The target is an L,D-transpeptidase from a Hydrogenedentes bacterium, possibly one domain of the full protein. Enzymes of this family cross-link peptidoglycan in bacterial cell walls.

Target sequence: MLCRANNLEENATLRPNQVLKYTPKDFKLIVERSKCRAFLVDENGIFKRYIVGLGKPGHETTLGTYKIGNKQKNPTWFKPGEGPIPPGDPRNELGTRWMPLIPAEPGLPSDLGLHGTIAPETIGTYSSNGCVRFLKEDIEELYDLIVRSTPVIIKEVVTPEDVFPVGNLEPGPTNNIETEGSPSPKS

The binder is a 66-residue minibinder made of three helices.

Starting binder sequence: NDDEDDSYFMQGLAARMPNATEADWMKLFERYMRKYIKKKGGKVPPAYIKMAEAGMMENYKQYKEQ

Computed backbone of the complex, before any changes:
């Protein structure tokens, strides 16, 4: 089932922020590194789809499970080696929103985040130092939709099973047998 | 890489010090700014310092509202 974006479309004649304030709080964000895109997923499936910028060769966006930390509108960018860059400065590469990623498993970097961009032409490319970059309107929308602790899963390839509803945690009368190919045997 | 570590620390301050007060944030910011100004040989416009401080205070306000 396609996400119910039509409710958002109909509410576009209203204020998008009003609609976004009433969306479910059980979002997760799934980043597909192989295709420079992200899926905002709720209990009904894909709610929104975004094109993103990702880490360049040698600085690949590290796969794994994270969660959203304390979010900031119009952030100061503490640029490594160069000092603070204030909000609104044309050099501030974080753009208008910063959402840090807190590792949810060991071994992940703690310096990644979701943020906007001052170079929209680079969205959809592997051009960051590891962070996930969004168009301005997209990061501002996402900022309003998700909350601290929202899961963020970064994968190389996203499958339909990743973005479809989980069946409300009931393994339906599912015989595990029906899904004989799904277990991932390698660990 | 003390300079890079300071930048990463400041960028993640809310997560690294979840119980920090406003005074704690501003003390850490002022300490960071002193290193920055020294690195620039004292040549940092006062307006730039005030803009960076105002941004930090706004970020703290947003953190408190979460």
């Amino acid at each position: 089932m396609l996400c119910r974006a039509n409710n958002l479309e109909e509410n576009a004649t209203l204020r998008p922020n009003q609609v976004l304030k009433y969306t479910p709080k059980d979002f997760k964000l799934i980043v597909e590194r192989s295709k420079c895109r992200a899926f905002l997923v709720d209990e009904n499936g894909i709610f929104k789809r975004y094109i993103v910028g990702l880490g360049k060769p040698g600085h690949e966006t590290t796969l794994g499970t994270y969660k959203i930390g304390n979010k900031q509108k119009n952030p100061t960018w503490f640029k490594p080696g160069e000092g603070p860059i204030p909000p609104g400065d044309p050099r501030n590469e974080l753009g208008t929103r910063w959402m840090p990623l807190i590792p949810a498993e060991p071994g992940l970097p703690s310096d990644l985040g979701l943020h906007g961009t001052i170079a929209p032409e680079t969205i959809g490319t592997y051009s960051s130092n590891g962070c996930v970059r969004f168009l301005k309107e997209d990061i501002e929308e996402l900022y309003d939709l998700i909350v601290r602790s929202t899961p963020v899963i970064i994968k190389e390839v996203v499958t339909p099973e990743d973005v479809f509803p989980v069946g409300n945690l009931e393994p339906g009368p599912t015989n595990n047998i029906e899904t004989e190919g799904s277990p991932s045997p390698k660990s | 890489n003390d300079d890079e570590d300071d930048s990463y620390f400041m960028q993640g301050l809310a997560a690294r010090m979840p119980n920090a007060t406003e005074a704690d944030w501003m003390k850490l910011f002022e300490r960071y700014m002193r290193k920055y100004i020294k690195k620039k040989g004292g040549k940092v416009p006062p307006a730039y310092i005030k803009m960076a401080e105002a941004g930090m205070m706004e970020n703290y306000k947003q953190y408190k509202e979460q």

The site on the target is a run of strands and loops. One strand holds Lys71, Gln72 and Lys73; a loop with Thr76 leads into Trp77, Phe78 and Lys79; then come Pro80 and Gly81, followed by Glu82, Gly83 and Pro84. Pro86, Arg91 and Asp111 lie at the edges. The surface mixes aromatic and proline faces with backbone groups open to hydrogen bonding.

In the starting design, helix 1 of the binder lies over the target's Phe78 and Pro80, helix 2 covers Phe78 to Pro84, and helix 3 runs from Pro86 to Lys71. All structures and outcomes here are computed, from predicted interface scores, and none has been measured. Each step is compared with the working design, the best one so far.

Step 1: positions 16, 48 and 59

The substitutions are Arg16 to Leu, Tyr48 to Met and Asn59 to Leu. The binder's Arg16, in a loop, has no steady contact with the target. Tyr48, on helix 3, packs against the target's Pro84 and Pro86, and its side chain hydrogen-bonds to Arg91 and to the backbone of Pro84. Asn59, also on helix 3, packs against the target's Gln72.

Together they are predicted to be strongly deleterious, and the working design stays as it was. The model finds no reliable placement for this variant, so there are no new contacts to compare. One likely factor is that Met48 cannot replace the hydrogen bonds of the tyrosine hydroxyl, though the three changes are not separated.

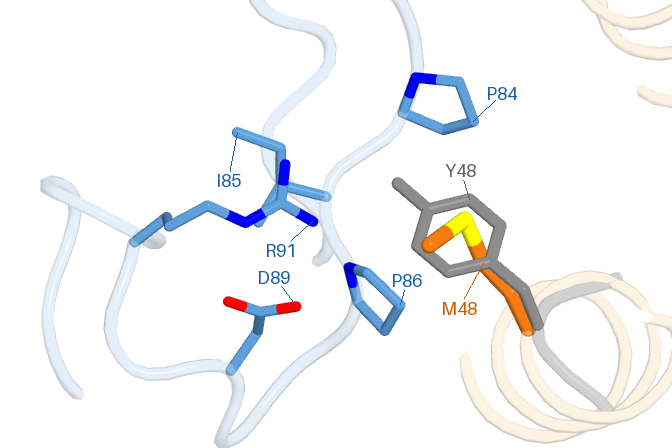
Close-up of Tyr48 to Met, laid onto the earlier design's pose, with the target's Pro84, Ile85, Pro86, Asp89 and Arg91. These views use one predicted model apiece and draw its polar contacts as dashes; the discussion ignores those that don't recur across predictions.

Step 2: positions 29 and 55

Here Phe29 becomes Leu and Gly55 becomes Asp. Phe29, on the binder's helix 2, packs against the target's Phe78. Gly55, on helix 3, only grazes the target's Thr76 and Pro87.

The pair is predicted to be deleterious by a wide margin, so neither change is kept. Again the binder's position cannot be trusted. Leu29 gives up an aromatic ring that faces another ring, and Asp55 brings a charge and more bulk to a tight spot; either could contribute.

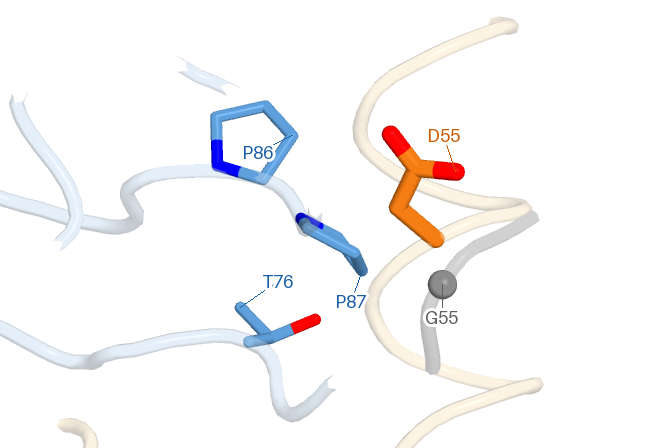
Close-up of Gly55 to Asp, laid onto the earlier design's pose, with the target's Thr76, Pro86 and Pro87.

Step 3: positions 8, 51 and 59

The substitutions are Tyr8 to Leu, Met51 to Phe and Asn59 to Ala. In the working design, the binder's Tyr8 packs against the target's Pro80 and Asp111, Met51 against Pro86, and Asn59 against Gln72.

A strongly deleterious effect is predicted for the trio, and the working design is unchanged. No dependable pose emerges, so the contacts cannot say which change matters most. Ala59 is at least too short and nonpolar to offer Gln72 what asparagine can.

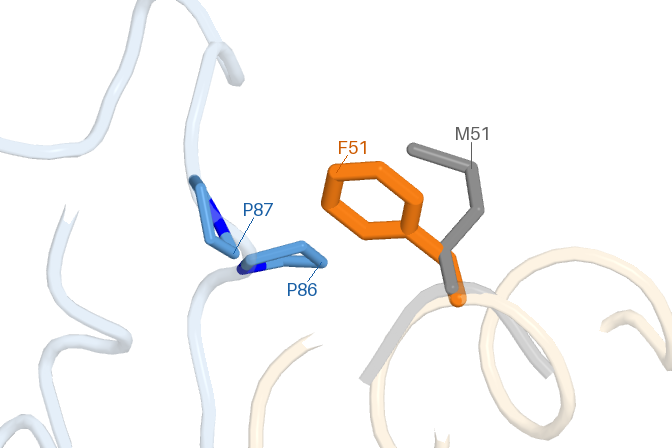
Close-up of Met51 to Phe, laid onto the earlier design's pose, with the target's Pro86 and Pro87.

Step 4: position 66

A single substitution, Gln66 to Ser, is made at the binder's last residue. Gln66 packs against the target's Asn70 and Lys71, and its side chain hydrogen-bonds to the backbone of Lys71.

This is predicted to be deleterious, plainly though not drastically, and Gln66 stays. Ser66 keeps only a slight touch on Asn70, and the binder's Gln11 also loses its packing on the target's Phe78. The likely reason is reach: serine is polar too, but much shorter.

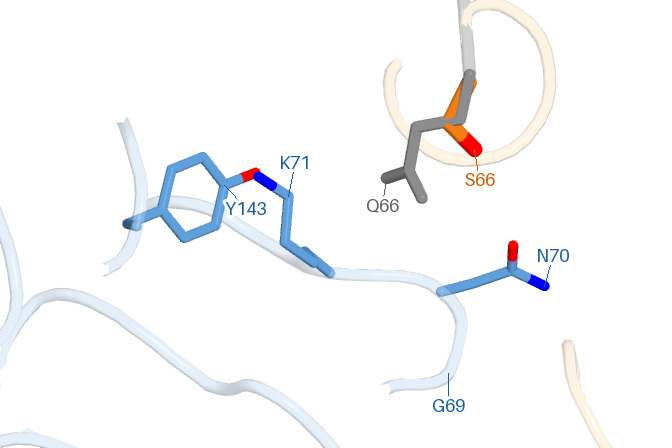
Close-up of Gln66 to Ser, with the target's Gly69, Asn70, Lys71 and Tyr143.

Step 5: positions 4, 59 and 62

Glu4 becomes Val, Asn59 becomes Tyr and Gln62 becomes Thr. The binder's Glu4 packs against the target's Pro80 and Asn59 against Gln72. Gln62 packs against Lys73, with a side-chain hydrogen bond to that residue's backbone.

The combination is predicted to be strongly deleterious and is not carried forward. The variant has no trustworthy pose. Thr62 is shorter than glutamine and may not reach the Lys73 backbone, but the blame cannot be divided among the three.

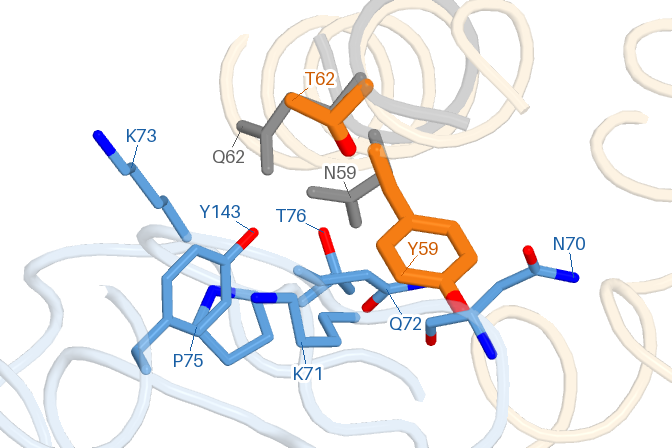
Close-up of Asn59 to Tyr and Gln62 to Thr, laid onto the earlier design's pose, with the target's Asn70 to Lys73, Pro75, Thr76 and Tyr143.

Step 6: positions 11, 55 and 59

The substitutions are Gln11 to Phe, Gly55 to Ala and Asn59 to Ala. On helix 1, the binder's Gln11 packs against the target's Trp77 and Phe78, and its side chain hydrogen-bonds to the backbone of Thr76 and Phe78. Gly55 lies lightly against Thr76 and Pro87, while Asn59 packs against Gln72.

The set is predicted to be deleterious, and heavily so; the working design stands. This time a pose can be read, and it has shifted. Phe11 still packs on Phe78, Ala55 gains packing on Thr76 and Phe78, and the binder's Tyr32 gains a hydrogen bond to the backbone of Lys79. Against that, Ala59 hardly meets Gln72, Glu4 leaves Pro80, and Ser7 loses both its packing on Phe78 and its bond to the Lys79 backbone. A plausible cost is that phenylalanine cannot make Gln11's side-chain hydrogen bonds.

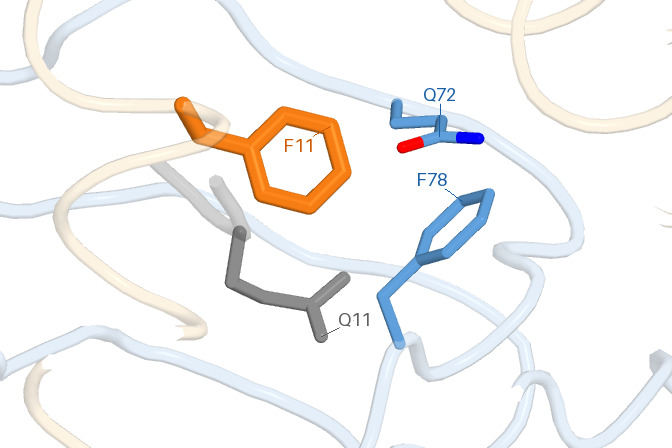
Close-up of Gln11 to Phe, with the old binder laid onto the new pose and the target's Gln72 and Phe78.

Step 7: positions 11 and 55

Gln11 is now replaced by Glu, again with Gly55 to Ala. The old contacts are those just described: Gln11 on Trp77 and Phe78 with bonds to the target's backbone, and Gly55 close to Thr76 and Pro87.

Predicted to be strongly deleterious, the pair is set aside. The model gives no reliable pose. Glutamate is nearly the size of glutamine but carries a negative charge, which may sit poorly beside aromatic rings; Ala55 remains a possible contributor.

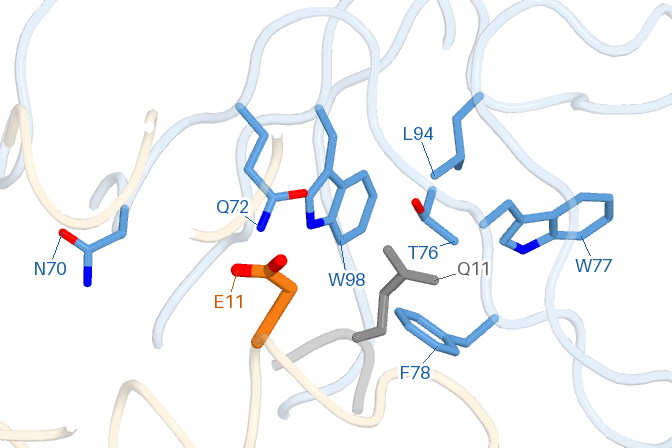
Close-up of Gln11 to Glu, laid onto the earlier design's pose, with the target's Asn70, Gln72, Thr76, Trp77, Phe78, Leu94 and Trp98.

Step 8: positions 17 and 59

The substitutions are Met17 to Lys and Asn59 to Gln. The binder's Met17, in a loop, has no steady contact with the target; Asn59 packs against Gln72.

Together they are predicted to be beneficial, and both enter the working design. Gln59 packs on the target's Gln72 and Thr76, and its side chain hydrogen-bonds to Gln72 and to the Thr76 backbone. Lys17 still touches nothing steadily. The pose shifts: the backbones of the binder's Met10 and Gln11 now bond to Gln72 and Trp98 respectively, and Gln11's side chain also bonds to Gln72. Glu4's packing on Pro80, Ser7's bond to the Lys79 backbone and Gln11's packing on Phe78 are lost. The extra length of glutamine, with its polar end kept, probably helps, although Lys17 is not tested alone.

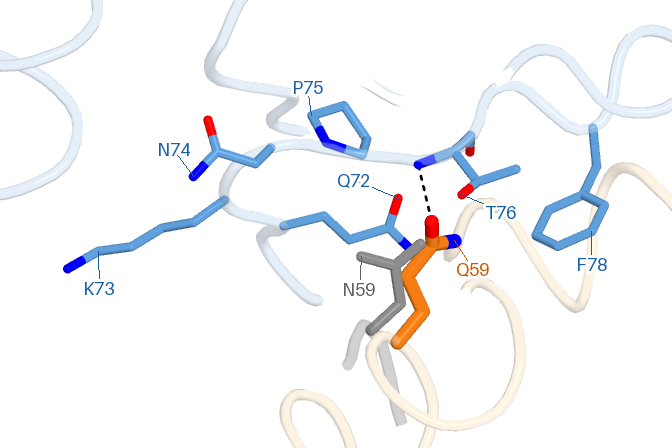
Close-up of Asn59 to Gln, with the target's Gln72, Lys73, Asn74, Pro75, Thr76 and Phe78.

Step 9: positions 10, 11 and 32

Met10 becomes Leu, Gln11 becomes His and Tyr32 becomes Phe. The binder's Met10 packs on the target's Phe78, with its backbone bonded to Gln72. Gln11 packs on Trp77 and Trp98, with side-chain bonds to Gln72 and the backbone of Thr76 and Phe78, and a backbone bond to Trp98. Tyr32, on helix 2, packs on Phe78, Gly83 and Pro84 and bonds to the backbone of Lys79 and Gly83.

The trio is predicted to be beneficial and becomes part of the working design. Leu10 keeps the contacts of Met10. His11 holds its bonds to Gln72, Trp98 and the Phe78 backbone, drops the one to Thr76, and packs on Phe78 as well as both tryptophans. Phe32 gives up the hydrogen bonds but packs on Phe78, Lys79 and Gly83. Elsewhere, Asp3 and Glu4 now pack on Pro80; Ser7 trades packing on Phe78 for a bond to its backbone, and Gln59 no longer packs on Thr76. Histidine may suit this spot because it is both aromatic and polar, but the gain belongs to the group.

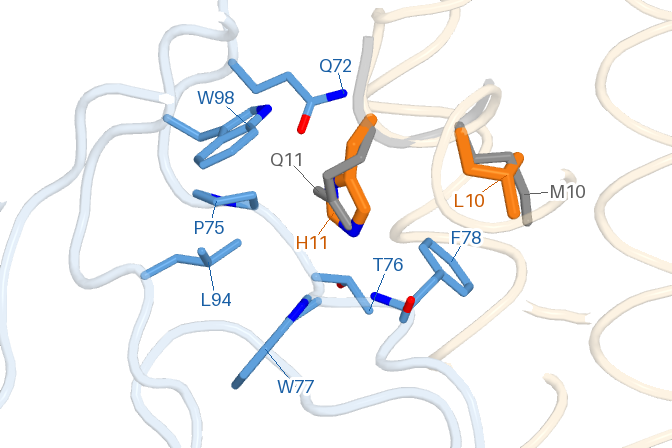
Close-up of Gln11 to His and Met10 to Leu, with the target's Gln72, Pro75, Thr76, Trp77, Phe78, Leu94 and Trp98.

Step 10: positions 7 and 32

The substitutions are Ser7 to Gly and Phe32 to Met. The binder's Ser7 packs on the target's Pro80 and its side chain bonds to the Phe78 backbone. Phe32 packs on Phe78, Lys79 and Gly83.

A strongly deleterious effect is predicted, so Ser7 and Phe32 remain. Gly7 merely skims Phe78 and Pro80, and Met32 keeps only Phe78. Asp3 and Glu4 lose Pro80, and the backbone of Leu10 loses Gln72. Glycine has no side chain to bond with, a likely part of the loss, but Met32 may share it.

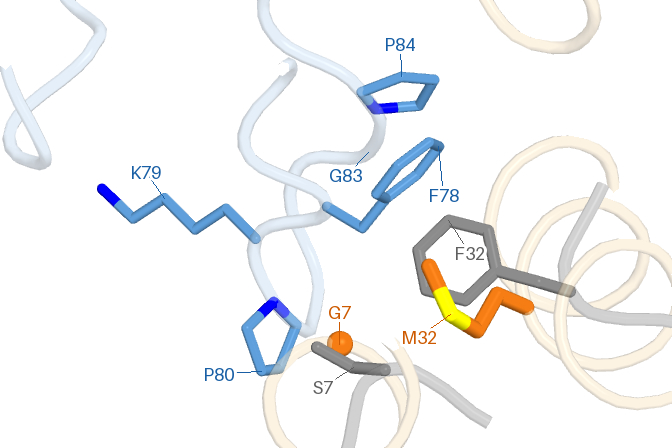
Close-up of Phe32 to Met and Ser7 to Gly, with the target's Phe78, Lys79, Pro80, Gly83 and Pro84.

Step 11: position 4

Glu4 to Leu is tried alone. The binder's Glu4 packs on the target's Pro80.

The substitution is predicted to be neutral, and the working design keeps Glu4. Leu4 packs on Pro80 just as before, which suggests that this contact does not depend on the charge.

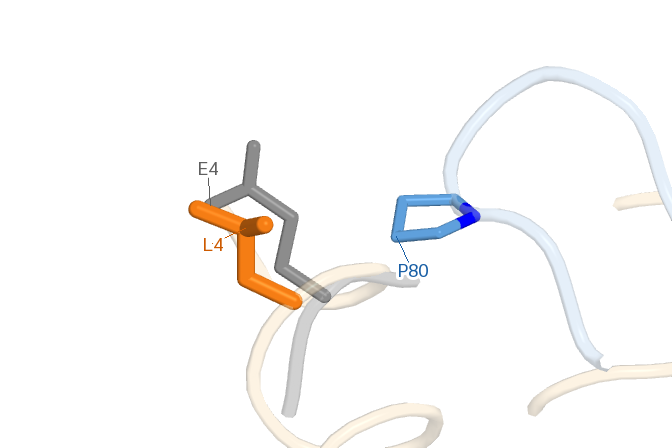
Close-up of Glu4 to Leu, with the target's Pro80.

Step 12: position 8

Tyr8 to Ala is also a single substitution. Tyr8 packed on the target's Pro80 and Asp111 in the starting design, but in the current pose it has no steady contact.

It is predicted to be beneficial, and Ala8 joins the working design. Ala8 makes no steady contact either, so the contacts do not explain the gain.

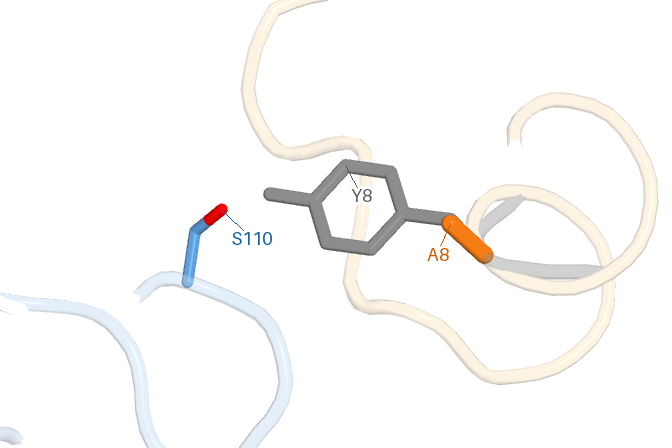
Close-up of Tyr8 to Ala, with the target's Ser110.

Step 13: position 13

Leu13 to Asp is tested by itself. The binder's Leu13, in the loop after helix 1, packs on the target's Trp98, Pro100 and Asp111.

The prediction is plainly deleterious, and Leu13 is retained. Asp13 has no steady contact, while Asp3 loses its bond to the Gly81 backbone and Gln59 its bond to Gln72. A negative charge probably fits badly here, beside nonpolar surface and the target's own acidic Asp111.

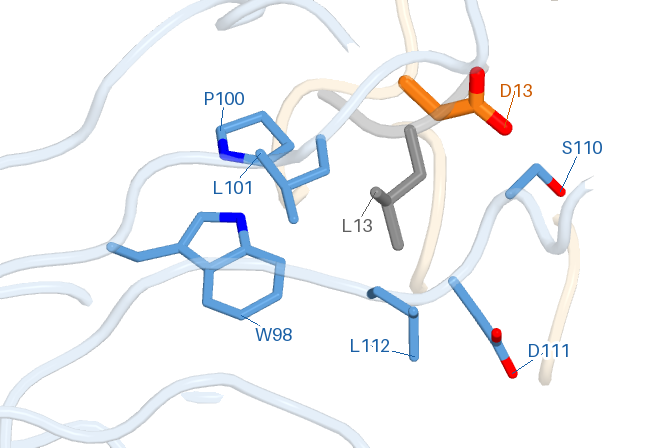
Close-up of Leu13 to Asp, with the target's Trp98, Pro100, Leu101, Ser110, Asp111 and Leu112.

Step 14: positions 10, 11 and 66

Leu10 becomes Tyr, His11 becomes Ser and Gln66 becomes Leu. The binder's Leu10 packs on the target's Phe78 and its backbone bonds to Gln72. His11 packs on Trp77, Phe78 and Trp98 and bonds to Gln72, Trp98 and the Phe78 backbone. Gln66 packs on Asn70 and Lys71, with bonds to the Lys71 backbone and, through its own backbone, to Arg148.

These are predicted to be strongly deleterious together, and none is kept. No reliable pose results. Ser11 lacks the ring that packs between aromatic residues, and Leu66 lacks a polar end; both may matter.

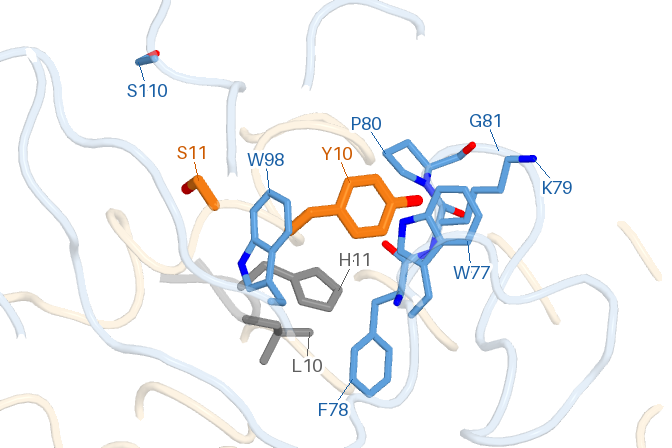
Close-up of His11 to Ser and Leu10 to Tyr, laid onto the earlier design's pose, with the target's Trp77 to Gly81, Trp98 and Ser110.

Step 15: positions 11, 36 and 59

The substitutions are His11 to Trp, Tyr36 to Met and Gln59 to Thr. The binder's His11 has the contacts given in the previous step. Tyr36, on helix 2, packs on the target's Glu82, Gly83 and Pro84. Gln59 packs on Gln72 and Pro75 and bonds to Gln72 and the Thr76 backbone.

The group is predicted to be strongly deleterious, leaving the working design intact. The pose is again unreliable. Thr59 is shorter than glutamine and may not span the same contacts, but Trp11 and Met36 are equally open to suspicion.

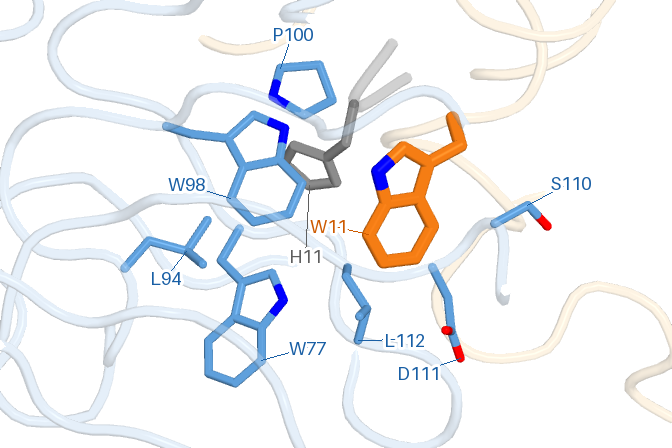
Close-up of His11 to Trp, laid onto the earlier design's pose, with the target's Trp77, Leu94, Trp98, Pro100, Ser110, Asp111 and Leu112.

The final design

The best design is the one reached at step 12, carrying Ala8, Leu10, His11, Lys17, Phe32 and Gln59. It is predicted to be far better than the starting design, with a confidently modelled interface.

Final binder sequence: NDDEDDSAFLHGLAARKPNATEADWMKLFERFMRKYIKKKGGKVPPAYIKMAEAGMMEQYKQYKEQ

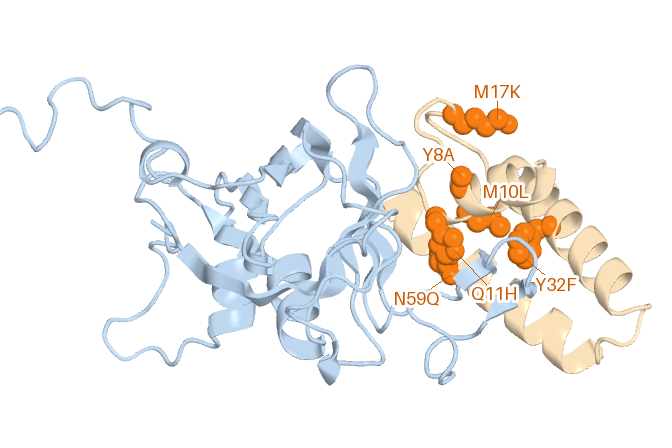
The whole final complex, with the target in pale blue, the binder in pale orange, and the side chains that differ from the start as orange spheres.

What this target wants from a binder

The predictions favor a binder that packs on the target's aromatic and proline surface while hydrogen-bonding to its exposed backbone. The clearest lessons come from single substitutions. Position 66 favors glutamine, long and polar, over serine; position 13 favors leucine over aspartate beside Trp98, Pro100 and Asp111. Position 4 accepts glutamate or leucine against Pro80, and position 8 favors alanine over tyrosine for reasons the contacts do not show.

Other lessons are less certain because changes came together. At position 11, histidine appears in a favored set, while phenylalanine, glutamate, serine and tryptophan appear only in disfavored ones, consistent with a need for both ring and polarity near Trp77, Phe78 and Trp98. At position 59, glutamine is favored for reaching Gln72 and Thr76; leucine, alanine, tyrosine and threonine all occur in failed combinations. Position 32 seems to suit phenylalanine on Phe78, and position 7 a serine that bonds to the Phe78 backbone.

It is prudent to keep Phe29, Tyr36, Tyr48, Met51 and Gln62, which hold contacts from Phe78 to Pro86 and at Lys73, and to leave Gly55 alone, though none of these was tested singly. What the predictions advise against is an acidic side chain at position 13, a shortened one at position 66, and, more tentatively, the loss of polar reach at positions 11 and 59.